# An antibody Fv against a KTSC domain-containing protein from Paenibacillus

Target, KTSC domain-containing protein: MMIRLNEYRYKEEYTYHLLQSLKNGEAEVFRKDFQELHPSDRAHFFLELSESGRCRVYSVLSPGEFGELYAELTSGMQTRCMQELNRPPAAQMLNKSG

Starting Fv, numbered sequentially along each chain: VH: EVQLQQSGPGLVKPSQTLSLTCAISGDSVSSTSAQWNWIRQSPSRGLEWLGRTLYRSRWKNDYAVSVKSRITINPDTSKNQFSLQLNSVTPEDTAVYYCARGESDEFYIGFYTGLDVWGQGTMVTVSS VL: QAVVTQPASVSGSPGQSITISCTGTSSGFGFYDNISWYQQHPGKAPKLIIYEVSKRPSGISYRFSGSKSGNTASLTISGLQAEDEANYYCSSQLFKASFGGGTKVTVL

This is the structural model for those sequences.
């Protein structure tokens, strides 16, 4: 049922698969396979993403799915997520500049 | 643009430590978008990745299993360099040593997209 | 020991197309789209010519193209020229790089 990433080759392959589905816009594949992970492994994968990678996750997870991920993050990372979610688009970066 | 300049002795005696340095221009050793690698090449083993260092909130090192017990890669932010130390060398460590930059994946910092900049190479002979 | 296998040599005449194969021998190679190719002339450092299976860095001729099917990645050099005579290495690289044994390309 849930996947625990215990072995290097398994962890590397699964991580690569998740990343490729995210980069290629295969949202349903990503959502399905991401949720096969144990919640702590979901958080670990998310923590290794760049801001660009995290923004892709925000765009593909439902609010409920993101809420489950969010609950597994440290308070520091939760704060960063909220800042990133509330950041205006680059083209509209507040013409007021935050 | 980004350039890597290697330095270090070309002759090392058996059982001693091989030490090489790679100076970086056009980028920072602490760049979160780059990974800093050492590779060696010999006629018998071809190209062999030895390890890397990268910075993400803290320094992270990864080493090839074959040398893990003997290798250290150290960044030096003040000189914008990174070094290779390989302890207890034998003649089997004779090779051309290269440093190389890997650009981190746009989305997953632990991955990289290839070794896009290479140093000039340093021939290291391990012999009495 | 290389995890991937390349032919030892490939030859072609000027103007022809040649293809170099890179076949994974370990489990999981076929999942990876993080395949790169390097060109190395004698006495020189390797040079990245293809990354992420099929992408070319700036300054690399589009005579060089890459593809992957199953466990085999391929580098194709079209319009073969004398300066293409070199060794070519494939690499599978995620957290650690693994290089093939290299293929010597000879231009007849």
């Amino acid at each position: 049922m849930m996947i625990r990433l215990n072995e290097y080759r398994y962890k590397e392959e699964y991580t690569y698969h998740l990343l490729q589905s995210l980069k290629n816009g295969e949202a349903e594949v990503f959502r399905k396979d991401f949720q096969e992970l144990h919640p702590s492994d979901r958080a670990h994968f998310f923590l290794e993403l760049s801001e660009s990678g995290r923004c892709r996750v925000y765009s593909v997870l439902s609010p409920g799915e993101f809420g489950e991920l969010y609950a597994e993050l440290t308070s520091g990372m939760q704060t960063r997520c909220m800042q990133e979610l509330n950041r205006p688009p680059a083209a509209q970066m507040l013409n007021k500049s935050g | 643009e980004v350039q890597l300049q290697q330095s270090g002795p070309g002759l090392v005696k058996p059982s001693q430590t091989l030490s090489l340095t790679c100076a970086i221009s056009g980028d920072s050793v602490s760049s979160t978008s780059a990974q800093w690698n050492w590779i060696r090449q010999s006629p018998s083993r071809g190209l062999e990745w030895l390890g890397r260092t990268l910075y993400r909130s803290r320094w992270k090192n990864d080493y090839a299993v074959s040398v893990k017990s003997r290798i250290t890669i150290n960044p030096d932010t003040s000189k914008n360099q990174f070094s290779l130390q390989l302890n207890s060398v034998t003649p089997e460590d004779t090779a051309v040593y290269y440093c190389a930059r890997g650009e981190s994946d746009e989305f997953y910092i632990g991955f990289y997209t290839g070794l896009d900049v290479w140093g000039q190479g340093t021939m290291v002979t391990v012999s009495s | 020991q290389a995890v991937v296998t390349q032919p030892a040599s490939v030859s072609g005449s000027p103007g022809q197309s040649i293809t170099i194969s890179c076949t994974g021998t370990s489990s999981g190679f076929g999942f990876y789209d993080n395949i790169s190719w390097y060109q190395q002339h004698p006495g020189k450092a390797p040079k990245l010519i293809i990354y992420e299976v099929s992408k070319r860095p700036s300054g690399i001729s589009y005579r060089f193209s890459g593809s992957k099917s199953g466990n085999t990645a391929s580098l194709t050099i079209s319009g073969l020229q004398a300066e293409d005579e070199a060794n070519y290495y494939c690499s599978s690289q995620l957290f650690k790089a693994s290089f093939g044994g290299g293929t010597k390309v000879t231009v007849l």

Both the structures and the verdicts on binding here come from computation; nothing was measured.

## The tip of VH CDR3 and the VL CDR3 edge

The first variant combined VH D105S with VL L94I and F95R. In the parent sequence, VH Asp105 formed a salt bridge with target Lys23, VL Leu94 packed against target Glu12 and Tyr16, and VL Phe95 lay on Glu12. The variant was a poorer predicted binder, so the parent sequence stayed. The model could not place it reliably, leaving no new contacts to read. Serine has no charge to pair with Lys23, which may be part of the loss.

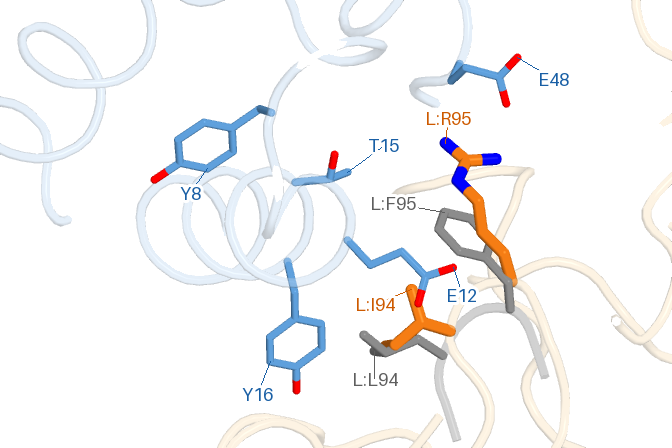
VL L94I and F95R near target Glu12, Thr15 and Tyr16, with the old side chains in gray, the new ones in orange and the target's residues in blue. In every panel, a dashed line is a polar contact in that particular model; the discussion ignores those that don't recur across predictions.

Next came VH F107L with VH G110P. Phe107 packed on target Lys23, Ser52, Gly53 and Arg56, and its backbone hydrogen-bonded to Ser50; Gly110 had no steady contact. This pair scored above the parent sequence and replaced it. Leu107 kept all of those contacts and added Leu19, while Pro110 packed on Glu48. The extra nonpolar contact probably helped, though the two swaps cannot be separated.

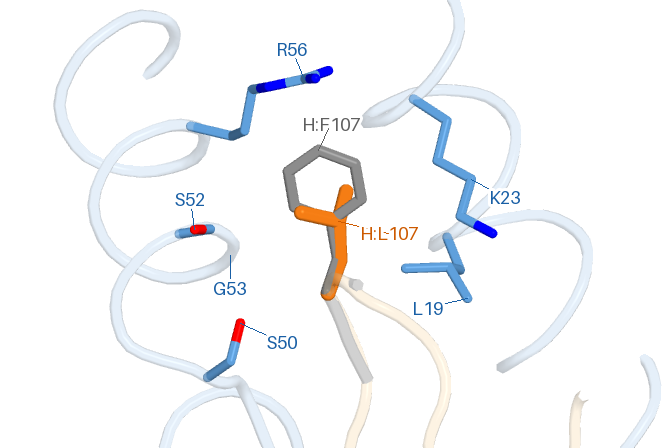
VH F107L beside target Leu19, Lys23, Ser50, Ser52, Gly53 and Arg56.

VH L107S was then tried with VL L94N and F95N, replacing three nonpolar side chains with polar ones. The old residues were the newly acquired Leu107 and the VL pair on Glu12 and Tyr16. The result was a large predicted loss, and the parent sequence was kept. No trustworthy interface was modelled; the likeliest reason is the loss of nonpolar surface.

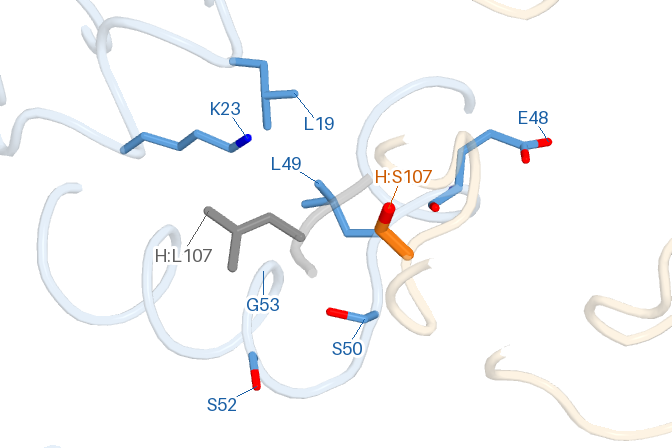
VH L107S, laid onto the earlier design's pose, near target Leu19, Lys23, Ser50 and Gly53.

## The charged and aromatic side chains of VH CDR3

The following variant joined VH D105V to VH Y108K. Asp105 still held its salt bridge with target Lys23, and Tyr108 packed on Thr15, Leu19, Phe45, Glu48 and Leu49. By the score it was far inferior, and it was dropped. Its binding pose was too uncertain to interpret. Lysine lacks the aromatic ring that filled this largely nonpolar patch, which may explain some of the damage.

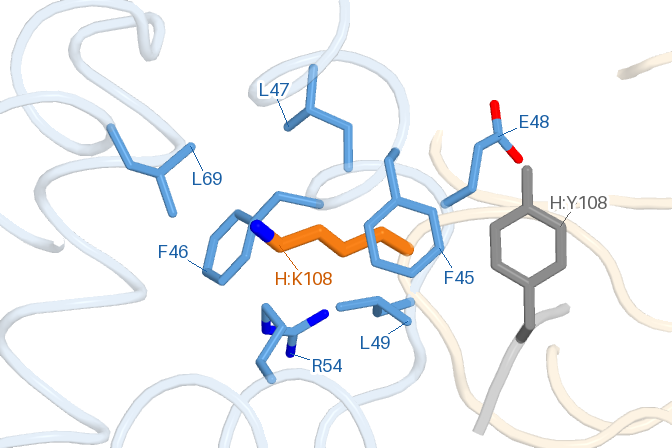
VH Y108K, laid onto the earlier design's pose, near target Phe45, Glu48 and Leu49.

VH F111D and VL Y32T removed two aromatic rings at once. Phe111 packed on target Thr15, Tyr16 and Leu19, and Tyr32 on Tyr16. The double swap was predicted to weaken binding severely, so neither change was carried forward. Again the model offered no dependable contacts. A charged aspartate is a poor substitute for phenylalanine against Leu19 and Tyr16, a plausible cause.

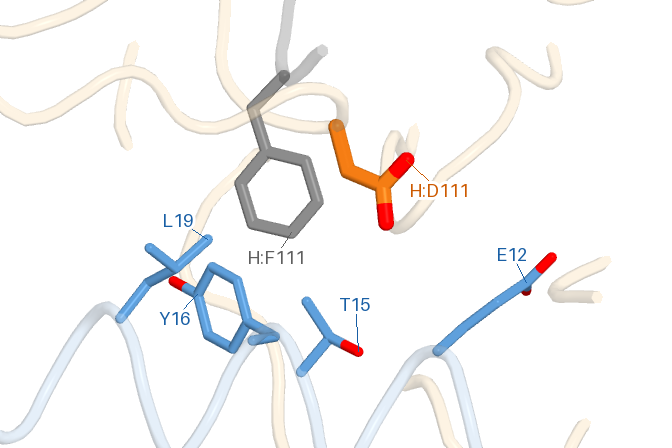
VH F111D near target Thr15, Tyr16 and Leu19.

## VH CDR3 and its neighbour, VL CDR1

Three swaps came together next: VH L107F, VH I109D and VL F29L. Leu107 had its full set of contacts, Ile109 shared a backbone-to-backbone hydrogen bond with target Glu48 and packed on Ser50, and VL Phe29 only grazed Glu13. This variant scored below the parent sequence, which remained in place. Phe107 lost Leu19, Asp109 kept its hydrogen bond but left Ser50, and Leu29 touched nothing steadily. VH Ser57 gained a hydrogen bond to Arg80, and VL Phe95 a contact with Thr15. An acid at 109, close to target Glu48, may have been unwelcome.

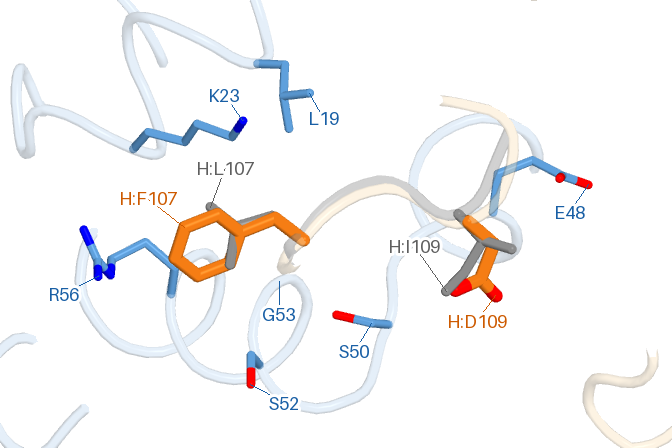
VH L107F and I109D near target Leu19, Lys23, Glu48 and Ser50.

VH I109F, VH P110T and VL L94F followed. Ile109 had the contacts just described, Pro110 packed on target Glu48, and Leu94 on Glu12 and Tyr16. Together they made a poorer predicted binder and were not kept. Phe109 retained the backbone bond and packed on Glu48 and Leu49 instead of Ser50; Thr110 hardly met Glu48; Phe94 matched leucine's contacts. VL Phe29 now reached Tyr8 and Tyr14, and VL Asp33 packed on Tyr16. On balance, these contacts do not explain the loss.

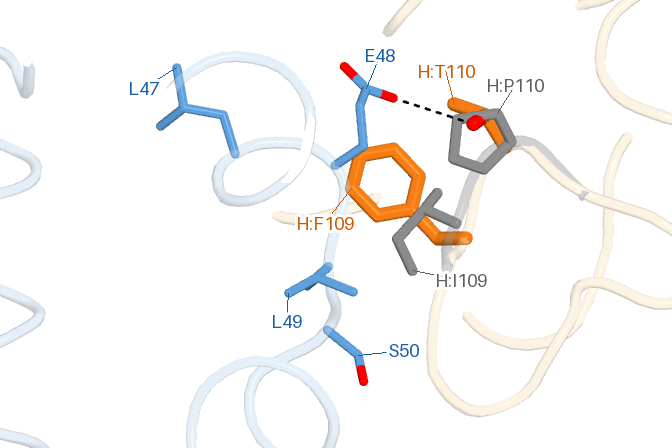
VH I109F and P110T near target Glu48, Leu49 and Ser50.

VH E106Q was paired with VL F29E. Glu106 used its backbone to hydrogen-bond to target Ser50, and Phe29 grazed Glu13. The score was essentially unchanged, and the parent sequence was retained. Gln106 made the same backbone bond, which fits a swap that altered only the side chain. Glu29 sat near the like-charged Glu12 without a visible penalty overall.

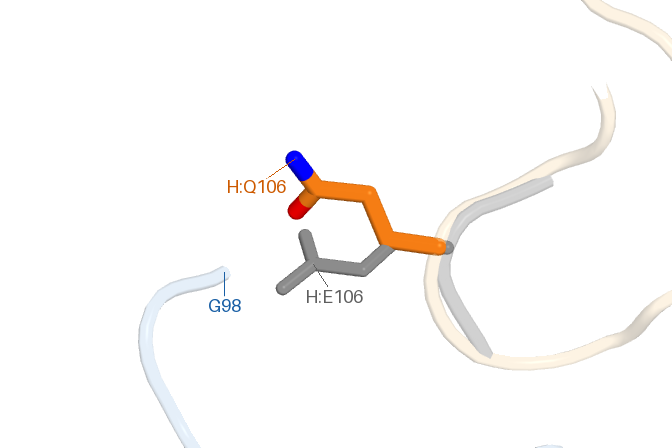
VH E106Q, with target Gly98 drawn.

VH L107F returned, now with VL F29R and VL D33E. Leu107 packed on target Leu19, Lys23, Ser52, Gly53 and Arg56, Phe29 touched Glu13 lightly, and Asp33 made a backbone hydrogen bond to Tyr16. No meaningful change was predicted, so the parent sequence stood. Phe107 again missed Leu19, and Glu33 merely brushed Tyr16. Arg29, however, packed on Tyr14 and formed a salt bridge with the target's Asp33, while VL Ser27 reached Tyr10 and VL Asn34 reached Tyr16. Gains and losses may have cancelled out.

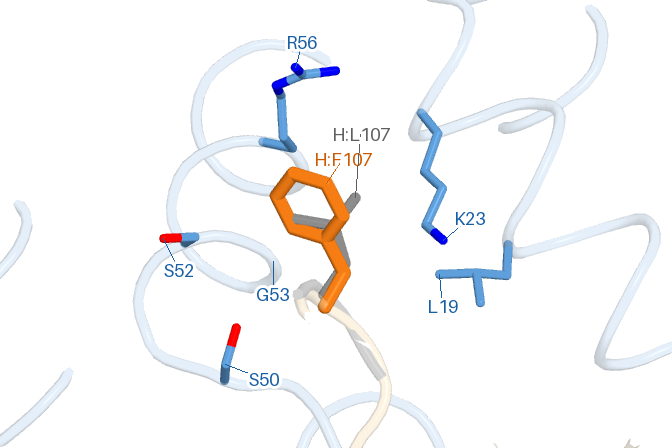
VH L107F near target Leu19, Lys23, Ser50, Ser52, Gly53 and Arg56.

## VH CDR2, VH CDR3 and VL Asp33

The next variant carried VH R56Y, VH L107P and VL D33E. The Arg56 side chain hydrogen-bonded to the backbone of target Leu47 and Leu49, but lay close to the like-charged Arg54 and Arg80. Leu107 and Asp33 were as before. A large predicted loss followed, and all three swaps were discarded. The interface could not be modelled with confidence. Proline stiffens the chain, which may not suit position 107, where the backbone itself bonds to the target.

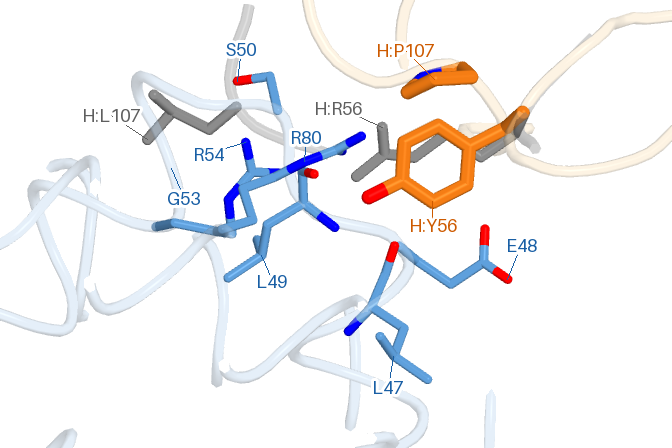
VH L107P and R56Y, laid onto the earlier design's pose, near target Leu47, Leu49, Ser50, Arg54 and Arg80.

VH D105E kept the negative charge opposite target Lys23 but lengthened the side chain; VL D33H came with it, at the residue whose backbone bonded to Tyr16. This variant scored far below the parent sequence, which was left unaltered. With no reliable pose, the contacts cannot say why. Retaining the charge at 105 was evidently not enough to rescue the pair.

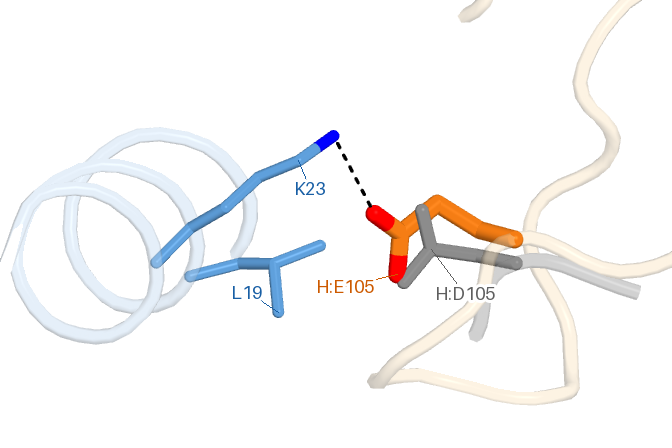
VH D105E near target Leu19 and Lys23.

VH L107V, VL S27G and VL D33E were tested together. Leu107 had its broad set of contacts, Ser27 had none that were steady, and Asp33 had its backbone bond to target Tyr16. The trio was inferior by the score and went no further. Val107 kept Leu19, Lys23, Arg56 and the Ser50 bonds but lost Ser52 and Gly53. Gly27 skimmed Tyr10, and Glu33 kept its bond and packed on Tyr16. Valine's smaller side chain probably reaches less of the surface.

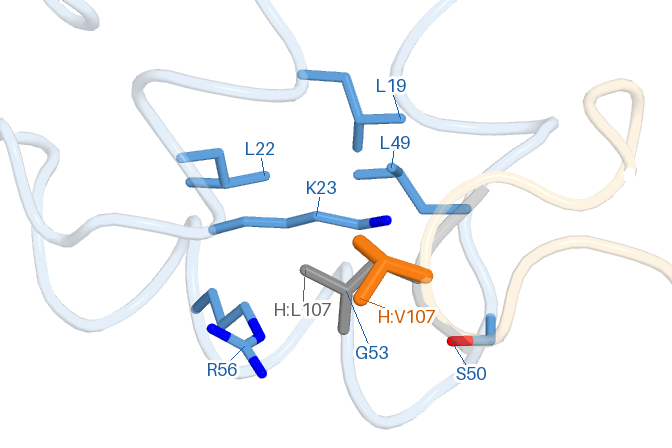
VH L107V near target Leu19, Lys23, Ser50, Gly53 and Arg56.

## VH CDR2 and the VL CDR1 loop

VH S57L, VL D33N and VL N34M formed the next variant. Ser57 and Asn34 had no steady contacts, and Asp33 held its backbone bond to target Tyr16. This was a better predicted binder, and it became the parent sequence. Leu57 lightly touched Leu47 and Arg80, Asn33 preserved the backbone bond, Met34 brushed Tyr16, and VL Phe95 added Thr15. Slightly wider nonpolar contact may account for the gain, but no single swap can claim it.

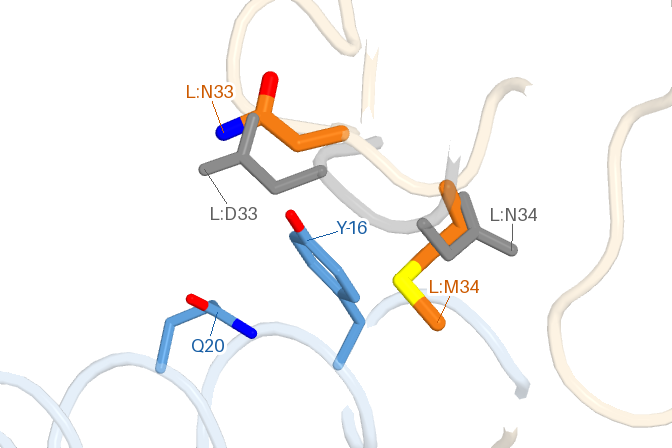
VL D33N and N34M near target Tyr16 and Gln20.

VH L57F, VH Y108R and VL F95A came next. Leu57 had its light contacts, Tyr108 packed on target Thr15, Leu19, Phe45, Glu48 and Leu49, and Phe95 on Glu12 and Thr15. Binding was predicted to weaken greatly, and the parent sequence was kept. No firm contacts could be assigned. As with lysine earlier, arginine at 108 gave up the aromatic ring, a likely contributor.

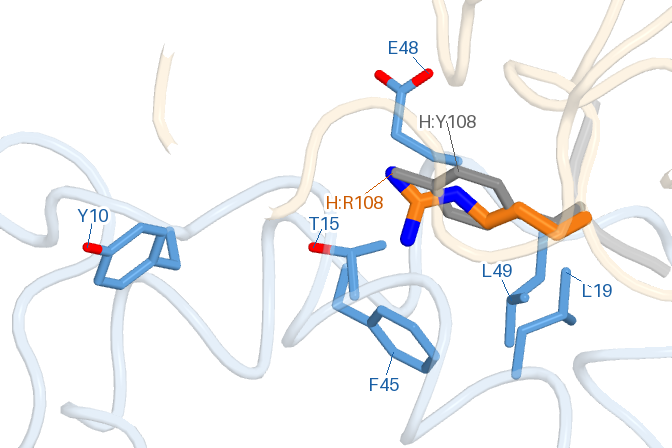
VH Y108R near target Thr15, Leu19, Phe45, Glu48 and Leu49.

VH R56L, VH I109P and VL F31N were then combined. Arg56 hydrogen-bonded through its side chain to the backbone of target Leu47, Ile109 had its backbone bond to Glu48 and its contact with Ser50, and Phe31 packed on Tyr16 and His17. The trio was superior by the score and became the parent sequence. Leu56 packed on Glu48, Pro109 gave up the backbone bond but packed on Leu49 and Ser50, and the Asn31 backbone hydrogen-bonded to His17. VH Leu57 now packed on Arg80, though Leu107 lost Leu19. Removing a positive charge from near the target's arginines may have helped.

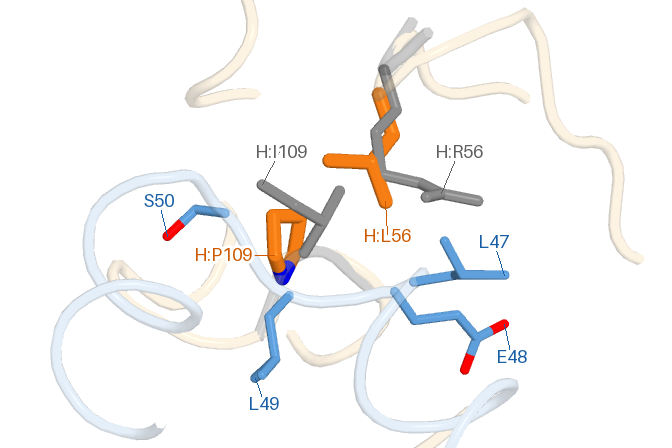
VH R56L and I109P near target Leu47, Glu48, Leu49 and Ser50.

VH L56V, VH L57S and VL N31F followed, the last two restoring starting residues. Leu56 packed on target Glu48, Leu57 on Arg80, and Asn31 had its backbone bond to His17. The outcome was a predicted loss, so the parent sequence held. Val56 still packed on Glu48, but Ser57 only skimmed Leu47 and Arg80. Phe31 packed on Glu13, Tyr16 and His17, and Leu107 regained Leu19. Serine's small size at 57 may have cost more than these contacts returned.

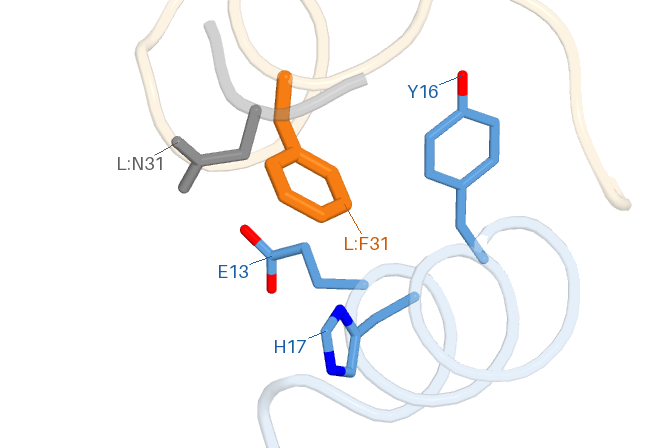
VL N31F near target Glu13, Tyr16 and His17.

The last variant brought together VH L107F, VL S26G and VL Y32S. Leu107 packed on target Lys23, Ser52, Gly53 and Arg56, Ser26 touched nothing steadily, and Tyr32 packed on Glu13 and Tyr16. It scored below the parent sequence and was set aside. Phe107 reproduced leucine's contacts, Gly26 remained without any, and Ser32 kept Tyr16 but lost Glu13. The loss of tyrosine's large ring is a reasonable suspect.

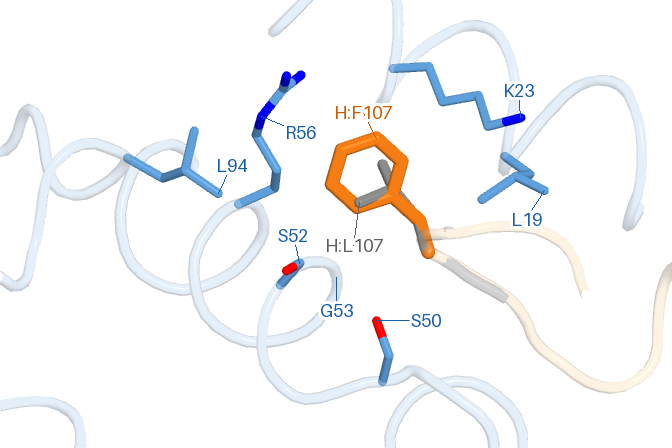
VH L107F near target Lys23, Ser50, Ser52, Gly53 and Arg56.

The best design overall was therefore the variant with VH R56L, VH I109P and VL F31N, built on the earlier gains. It scored far above the starting Fv.

Final Fv: VH: EVQLQQSGPGLVKPSQTLSLTCAISGDSVSSTSAQWNWIRQSPSRGLEWLGRTLYLLRWKNDYAVSVKSRITINPDTSKNQFSLQLNSVTPEDTAVYYCARGESDELYPPFYTGLDVWGQGTMVTVSS VL: QAVVTQPASVSGSPGQSITISCTGTSSGFGNYNMISWYQQHPGKAPKLIIYEVSKRPSGISYRFSGSKSGNTASLTISGLQAEDEANYYCSSQLFKASFGGGTKVTVL

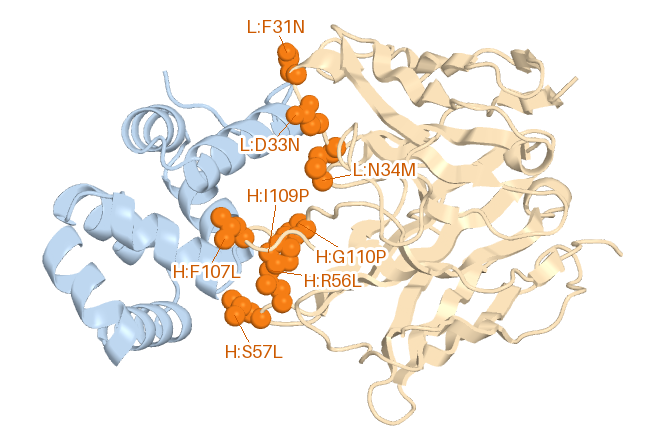
The whole final complex, with the target pale blue, the binder pale orange and the side chains that differ from the start shown as orange spheres.

## What this target wants from a binder

The predictions favor a VH CDR3 that combines one acid with a nonpolar, aromatic core. Asp105 faces target Lys23, and serine, valine and even glutamate there all accompanied losses. Tyr108 and Phe111 cover the patch around Thr15, Tyr16, Leu19 and Phe45; charged replacements came with large losses. At 107, leucine looks best: phenylalanine ranged from neutral to worse, while serine, proline and valine all appeared in losing sets. Prolines at 109 and 110 arrived with gains, whereas the side chain at 106 seems free to vary.

In VH CDR2, leucines at 56 and 57 are favored beside Glu48 and Arg80. On VL, the predictions favor keeping Tyr32, Leu94 and Phe95 against Glu12, Glu13, Thr15 and Tyr16, with Asn31, Asn33 and Met34 alongside. What to avoid is polar or charged substitution in the nonpolar core, and shrinking the side chains that cover it. Every variant changed more than one residue, so each of these preferences is a lead to test singly, not a settled rule.